Biochemist: The target is a DUF2384 domain-containing protein from Bacteroidota: MADGLIQEIRDKWLQIIAFVEERFDKKPDLNAILFLIGVRELGELRDTPFSKEEKVHLMHIATCKILSYSGYYEHVGSDQNGWPAWENIIPLPNLGYLEQENLMRQHIVEYFEYEEIIQFH

The starting binder is a nanobody, numbered sequentially along its chain: EVQLVESGGGVVQPGGSLRLSCAASGFTSDPFLMYWYRQAAGIERELIASILLGDGTKYVDSVKGRFTISRDNSENTMYLQMNSLRAEDTGLYYCAAAVYDPSLDNFLLYWGQGTLVTVSS

Modelled complex:
């Protein structure tokens, strides 16, 4: 069970990387994918490109969204700029670096599935 | 050159239907988010429908149930099916897109030039 699930998540992760690279002409790292998710969650058009601070904020919004699938965060409305606001409900586990990346990849895979962005093989 | 081109506008009686198209061309990346806006005379441009990468759609309450946004990813074309048209739907209809620009590592906003929809008896 666990070995098959780990391999399934890994295979789906590689498909996400390929999908993003094909469409955006750039091999993404984890932060790039979180930025894209954050922009999709914002959904609102902007007249100007995002600043560095705004990109970091969008990556945080993406993180909250995907970790909400496991109950860590709850959407609580909009902040003073109209951006999605999230509240931490359950403390994040104190994980090592590798376990943190695996947690994030798993939840990103769920995002692409739930939002029907990609048809996985 | 990057272009968004709307088509399908025209004159229609109340209760009638129209289908608008927005063809995207010249982009090095597929549009990430696409939108329909409308503008009646003397009124601020209004977002009426949006479609996210994947099948995420959102509508303003005044068109919900009557308008359907869709996207043909293979053709980079977005559609707006407008049913049960009313006089207050008269206006210029614009498509818009958020497109990733790898040289900026950011998103840029593009607008079409608009297509006129007139609902009158």
């Amino acid at each position: 069970m666990a070995d098959g699930l780990i391999q399934e998540i890994r295979d789906k992760w590689l498909q996400i990387i390929a999908f993003v690279e094909e469409r955006f002409d750039k091999k993404p790292d984890l932060n790039a994918i979180l930025f894209l998710i954050g922009v999709r969650e914002l959904g609102e058009l902007r007249d100007t490109p995002f600043s560095k601070e705004e990109k970091v904020h969008l990556m945080h919004i993406a993180t909250c969204k995907i970790l909400s699938y496991s109950g860590y965060y709850e959407h609580v409305g909009s902040d003073q700029n109209g951006w999605p606001a999230w509240e931490n409900i359950i403390p994040l586990p104190n994980l090592g670096y590798l376990e943190q990346e695996n947690l994030m990849r798993q939840h990103i895979v769920e995002y692409f599935e739930y939002e029907e962005i990609i048809q996985f093989h | 050159e990057v272009q968004l081109v709307e088509s399908g506008g025209g004159v229609v009686q109340p209760g009638g239907s129209l289908r608008l198209s927005c063809a995207a061309s010249g982009f090095t990346s597929d549009p990430f988010l696409m939108y329909w806006y409308r503008q009646a005379a003397g009124i601020e441009r209004e977002l009426i429908a949006s479609i996210l990468l994947g099948d995420g759609t959102k509508y303003v309450d005044s068109v919900k149930g009557r308008f359907t946004i869709s996207r043909d990813n293979s053709e980079n074309t977005m559609y707006l099916q407008m049913n049960s048209l009313r006089a207050e739907d008269t206006g210029l209809y614009y498509c818009a897109a958020a497109v990733y620009d790898p040289s900026l590592d950011n998103f840029l906003l593009y607008w079409g030039q608009g297509t006129l929809v007139t609902v009158s008896s």

Structural biologist: Every structure and outcome here is a computed prediction, with none measured experimentally.

Biochemist: The binder's CDR1 Asp30 grazes target Arg23, while its CDR3 Asn106 rests against target Pro49 and Phe50, hydrogen-bonding to the latter's backbone. How does D30S/N106D affect affinity?

Structural biologist: Predicted affinity falls sharply, so the start remains the working design. Ser30 has no stable contact. Asp106 keeps the backbone bond but lies against target Lys55, which loses its salt bridge to binder Asp105. The neighboring carboxylates may compete.

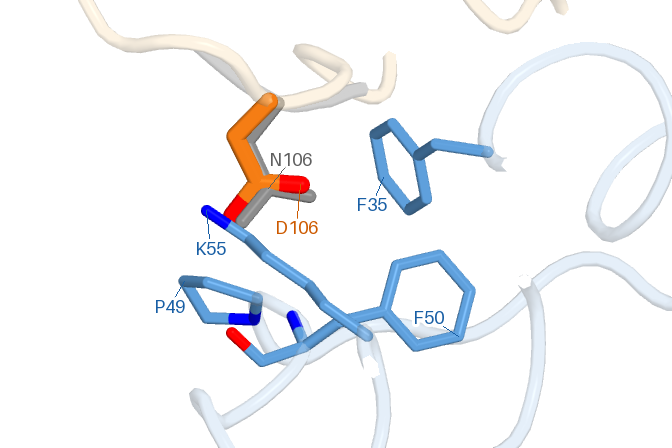
N106D is shown with the old side chain in gray, the new in orange, and target Phe35, Pro49, Phe50 and Lys55 in blue. In every panel, a dashed line is a polar contact in that particular model; the text counts only contacts that most of the models share.

Biochemist: Along with Asn106, take CDR3 Leu109, which touches target Leu45 and Arg46. Will the target be bound less tightly after N106W/L109Y?

Structural biologist: Yes, far less tightly in the prediction. No reliable binding arrangement emerges, so contacts cannot explain it, though the larger rings may not fit.

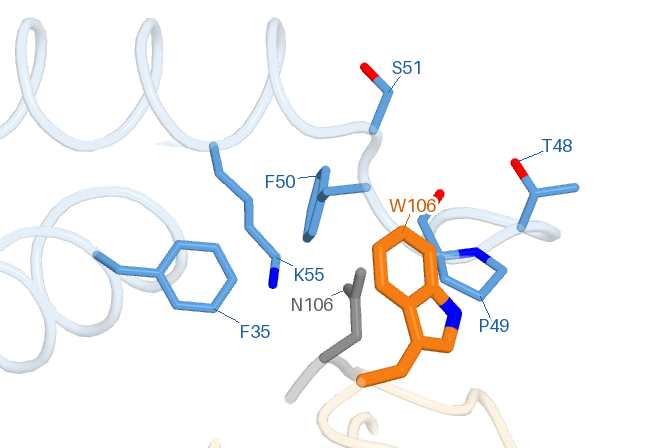
N106W is overlaid on the earlier design's pose, near target Phe35, Pro49, Phe50 and Lys55.

Biochemist: CDR1 Leu33 sits against target Val39 and Arg40. Suppose I say L33F would impair recognition. True?

Structural biologist: Not true; predicted recognition improves greatly, and this becomes the working design. Phe33 keeps both contacts and adds target Leu36, probably because the ring covers more of that helix's hydrophobic face.

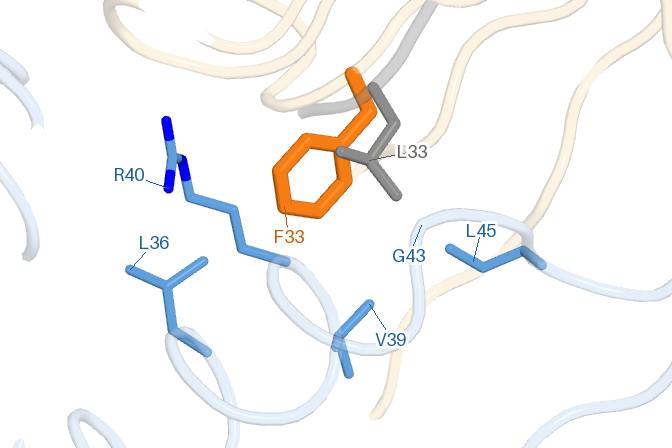
L33F is shown with target Leu36, Val39 and Arg40.

Biochemist: Binder Asn106 still meets target Pro49 and the Phe50 backbone, and CDR3 Leu108 just brushes that proline. Imagine a variant differing only by N106F/L108F. How would its affinity compare?

Structural biologist: Its computed affinity is much lower than the working design's. Again there is no trustworthy pose to interpret. Position 106 may not tolerate bulk, but neither edit is isolated.

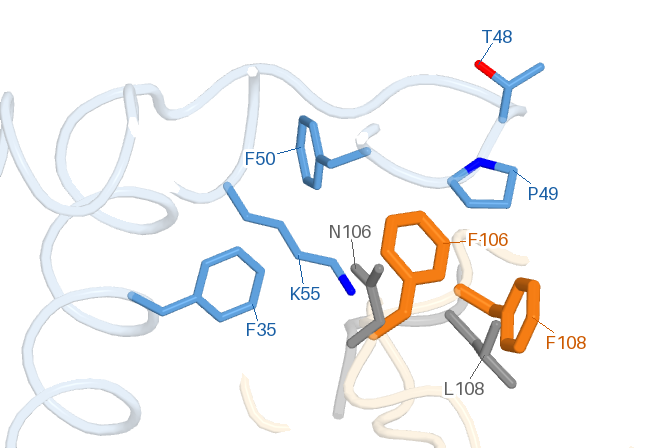
N106F/L108F is shown near target Pro49, Phe50 and Lys55.

Biochemist: CDR3 Pro102 leans on target Lys26. Evaluate the effect of P102R on affinity.

Structural biologist: No discernible effect is predicted, so proline stays. Arg102 touches target Asp25 and Lys26 and hydrogen-bonds to the Asp25 backbone, perhaps only offsetting the loss of proline's rigidity.

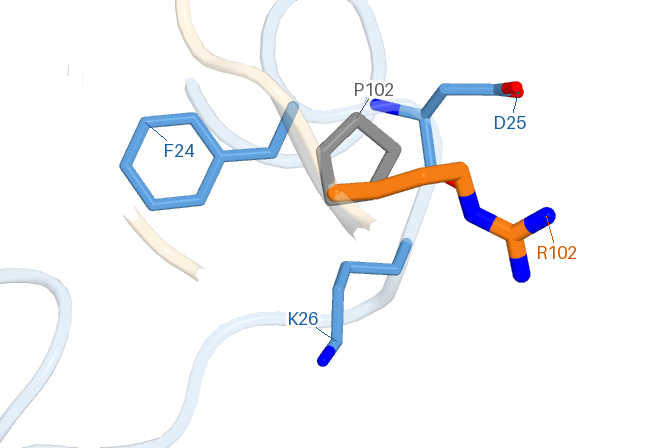
P102R is shown with target Phe24, Asp25 and Lys26.

Biochemist: CDR1 Tyr35 contacts target Glu44, and CDR2 Gly54 skims target Arg40 and Glu115 through Ile117. Is binding looser after Y35P/G54R?

Structural biologist: Yes, modelled binding is looser, and neither edit is kept. Pro35 has no lasting contact. Arg54 bonds to the backbone of target Ile117 but approaches target Arg23. Lost packing and charge repulsion could both contribute.

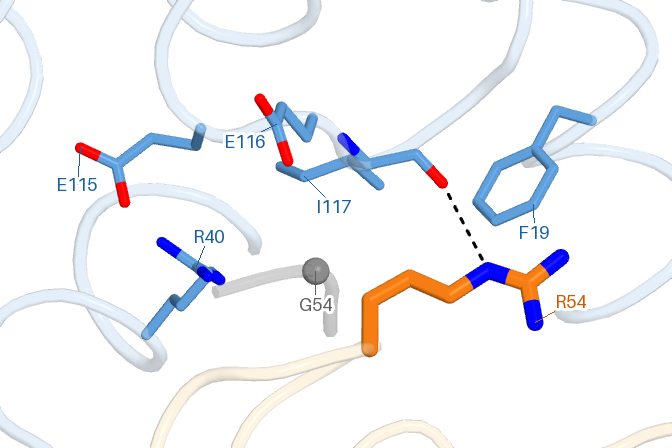
G54R is shown with target Phe19, Arg40, Glu116 and Ile117.

Biochemist: CDR3 Tyr100 lies against target Phe24 and Phe35. Is it true that Y100K would impair recognition?

Structural biologist: True, predicted recognition suffers, so tyrosine stays. Lys100 touches target Phe24 and Leu36 but leaves Phe35. A flexible, charged chain probably suits this hydrophobic patch less than a ring does.

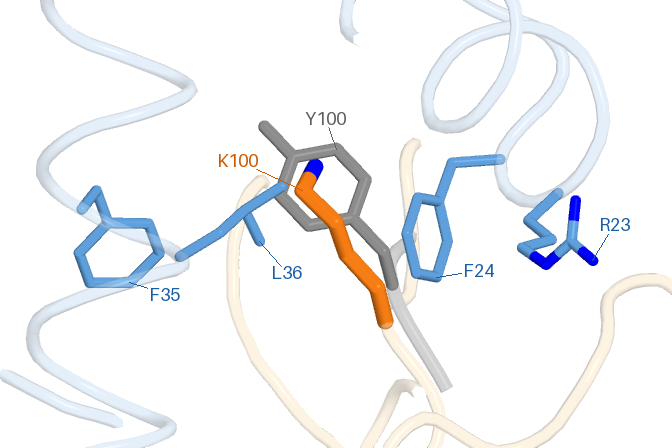
Y100K is shown with target Phe24, Phe35 and Leu36.

Biochemist: CDR2 Lys58 hardly reaches target Glu41, and CDR3 Leu104 grazes target Lys55. How would a version with K58R/L104S compare?

Structural biologist: It has higher predicted affinity and becomes the working design. The Ser104 backbone hydrogen-bonds to target Lys55, which may help. Arg58 approaches the like-charged target Arg40, which explains no gain, and the two effects cannot be separated.

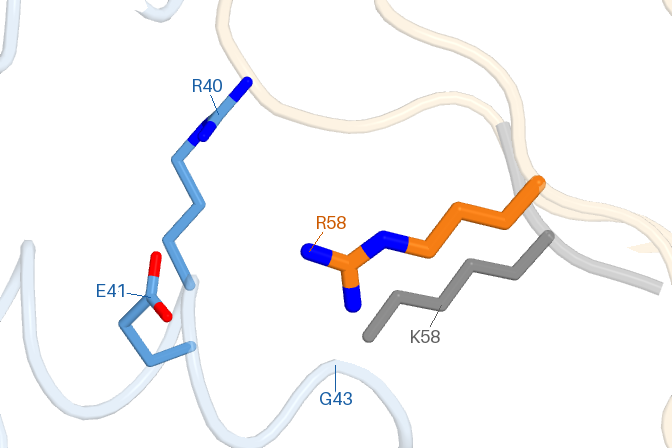
K58R is shown with target Arg40, Glu41 and Gly43.

Biochemist: Binder Tyr100 now touches target Phe24 and Leu36. CDR3 Asp105 salt-bridges target Lys26 and bonds through its backbone to target Lys55. What does Y100Q/D105T do to affinity?

Structural biologist: Computed affinity drops steeply, and the pair is discarded. Gln100 retains only target Phe24, while Thr105 bonds to target Lys55 but cannot form the salt bridge. Reduced packing and lost charge pairing probably both matter.

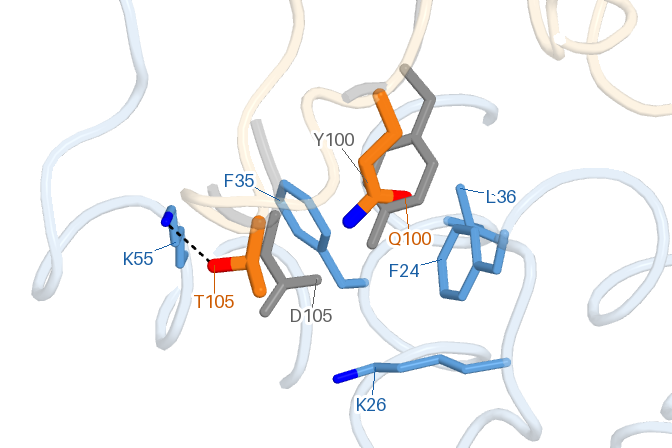
Y100Q/D105T is shown with target Phe24, Lys26, Leu36 and Lys55.

Biochemist: CDR2 Leu52 rests on target Arg40, and binder Pro102 meets target Lys26 through packing and a backbone hydrogen bond. Will L52T/P102R loosen binding?

Structural biologist: No, binding is predicted to tighten, and both edits join the working design. The pose shifts: Thr52 bonds to the backbone of target Glu116 and touches Ile117, while Arg102 salt-bridges target Asp25. Since P102R alone was neutral earlier, the gain may need Thr52 or the combination.

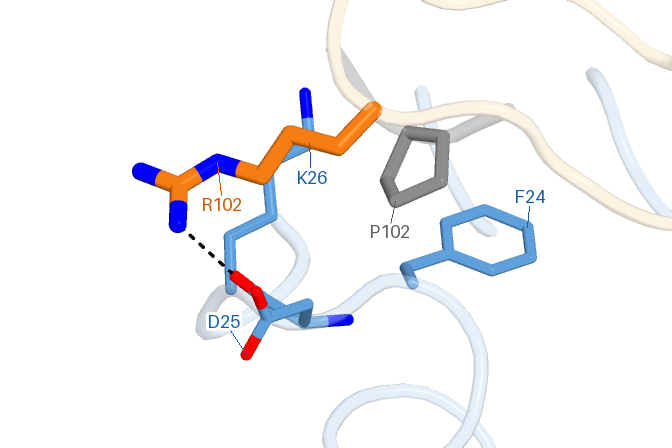
P102R is drawn beside target Phe24, Asp25 and Lys26.

Biochemist: Binder Phe33 contacts target Leu36, Val39, Arg40 and Ile117, and binder Gly54 bonds backbone to backbone with that isoleucine. F33E/G54I would impair recognition: true?

Structural biologist: True, and severely so in the prediction, so neither is kept. Glu33 salt-bridges target Arg40 but gives up the hydrophobic contacts. Ile54 lies along target Glu116 through Gln119 without the backbone bond. The new contacts seem poor substitutes.

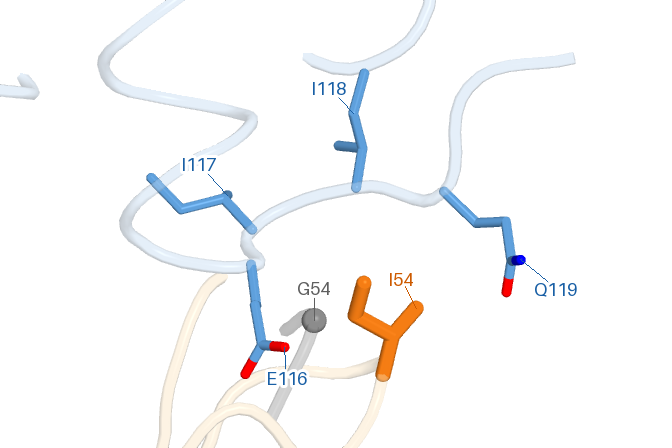
G54I is shown with target Glu116, Ile117, Ile118 and Gln119.

Biochemist: Binder Tyr35 now rests on target Leu45, and binder Asp105 still engages target Lys26 and Lys55. Picture a variant with Y35S/D105E. How does it compare?

Structural biologist: Its expected affinity is far below the working design's. Ser35 scarcely reaches target Leu45, whereas Glu105 preserves both interactions. That points toward the lost ring, although the longer acid could also strain the loop.

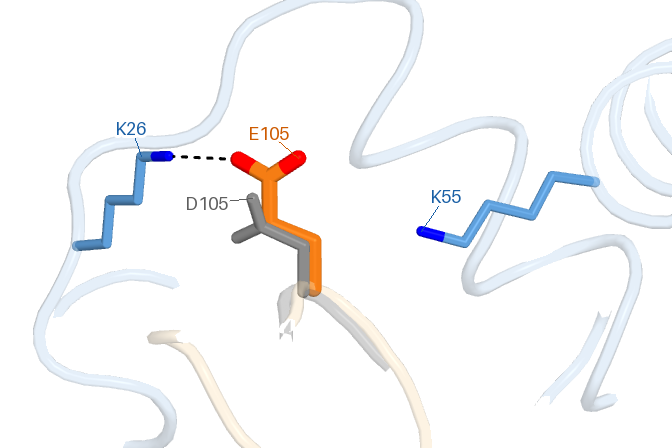
D105E is shown with target Lys26 and Lys55.

Biochemist: CDR2 Asp55 only brushes target Glu116 and Gln119. What is the effect of D55G?

Structural biologist: Predicted affinity is about the same, so aspartate stays. Gly55 barely reaches target Glu116, suggesting that this side chain contributes little.

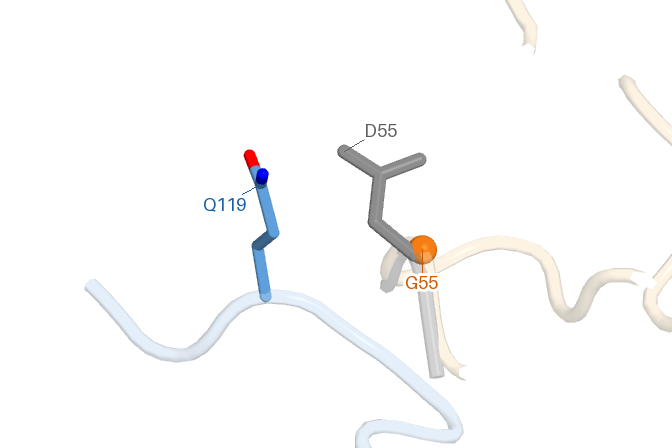
D55G is shown with target Gln119.

Biochemist: Binder Arg58 now salt-bridges target Glu41 and Glu115, close to target Arg40 and Lys65, while binder Arg102 pairs with target Asp25. Is the target held less tightly after R58E/R102L?

Structural biologist: Yes, much less tightly as modelled, so both arginines stay. Glu58 has no persistent contact, and Leu102 merely touches target Lys26. The likely cost is the lost salt bridges, though neither site can be singled out.

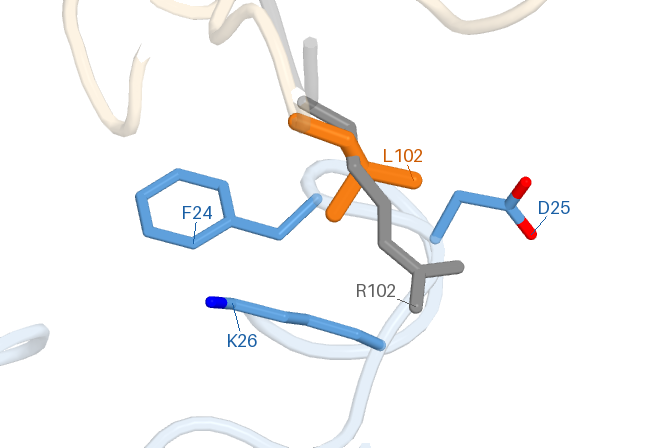
R102L is shown with target Phe24, Asp25 and Lys26.

Biochemist: Binder Tyr35 touches target Leu45, and CDR3 Phe107 sits among target Phe24, Phe35, Leu36 and Val39. Is it true that Y35W/F107I would impair recognition?

Structural biologist: Not true; predicted recognition holds steady, and the working design is unchanged. Ile107 keeps all those partners except Phe24. Trp35 only skims target Val39, Arg40 and Gly43, but binder framework Tyr37 and Arg45 now cover target Leu45, possibly compensating.

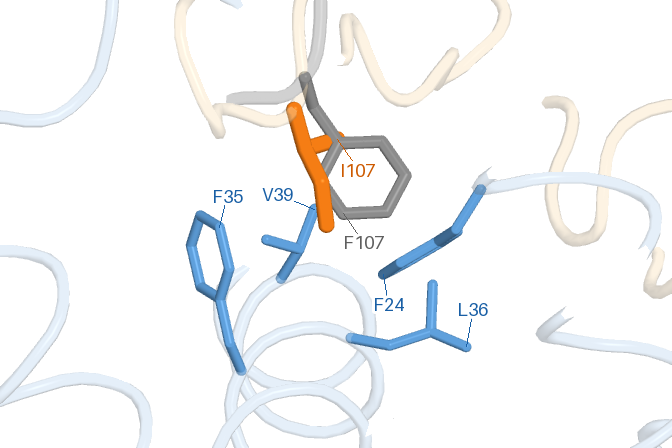
F107I is shown with target Phe24, Phe35, Leu36 and Val39.

Biochemist: The backbone of binder Asp30 hydrogen-bonds to target Arg23. Imagine D30S alone. How would affinity compare?

Structural biologist: Computed affinity is comparable, and the edit is not carried forward. Ser30 makes the same backbone bond, which presumably needs no particular side chain. This hints that N106D drove the loss with D30S/N106D, although the surrounding design differs.

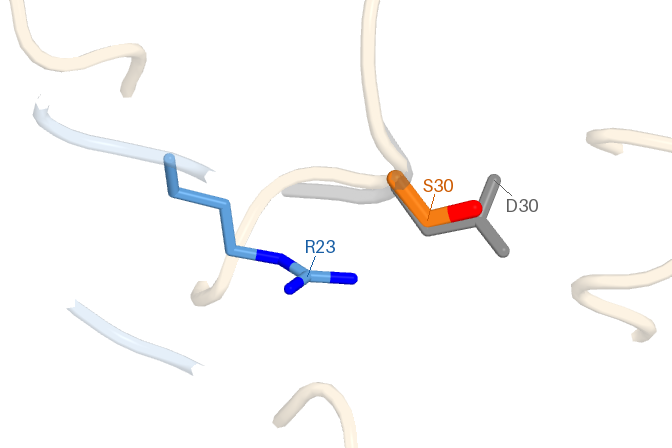
D30S is shown with target Arg23.

Biochemist: Which design ranks best overall?

Structural biologist: The one carrying L33F/L52T/K58R/P102R/L104S, predicted to bind far better than the start: EVQLVESGGGVVQPGGSLRLSCAASGFTSDPFFMYWYRQAAGIERELIASITLGDGTRYVDSVKGRFTISRDNSENTMYLQMNSLRAEDTGLYYCAAAVYDRSSDNFLLYWGQGTLVTVSS

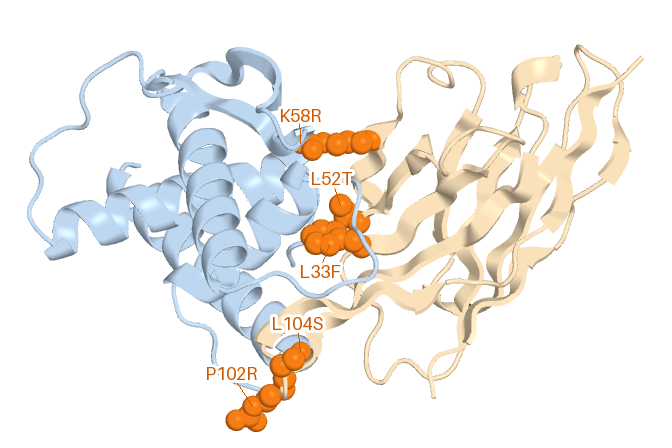
The final complex shows the target in pale blue and the binder in pale orange, with side chains that differ from the start as orange spheres.

Biochemist: What does this target want from a binder?

Structural biologist: The predictions favor hydrophobic cover for the target's helical residues Phe24, Phe35, Leu36 and Val39. On the binder, that means phenylalanine over leucine at 33, tyrosine over lysine at 100, and a large nonpolar residue at 107, where isoleucine appears tolerated. Binder Phe32 and Leu53 extend the cover to target Phe19, though neither is varied.

Around that core, they favor complementary charges: binder Arg58 facing target Glu41 and Glu115, binder Arg102 facing target Asp25, and binder Asp105 facing target Lys26. Small binder residues, Thr52 and Gly54, seem to let CDR2 bond along the target's backbone at Glu116 and Ile117. The favored design also has Ser104, keeps Asn106 against the target's Pro49 and Phe50, and retains a ring at 35. These preferences come mostly from paired edits and are less certain.

With the same caution, the predictions argue against giving the binder a charge at 33 or 100, proline or serine at 35, bulk at 54, or an acid or aromatic ring at 106.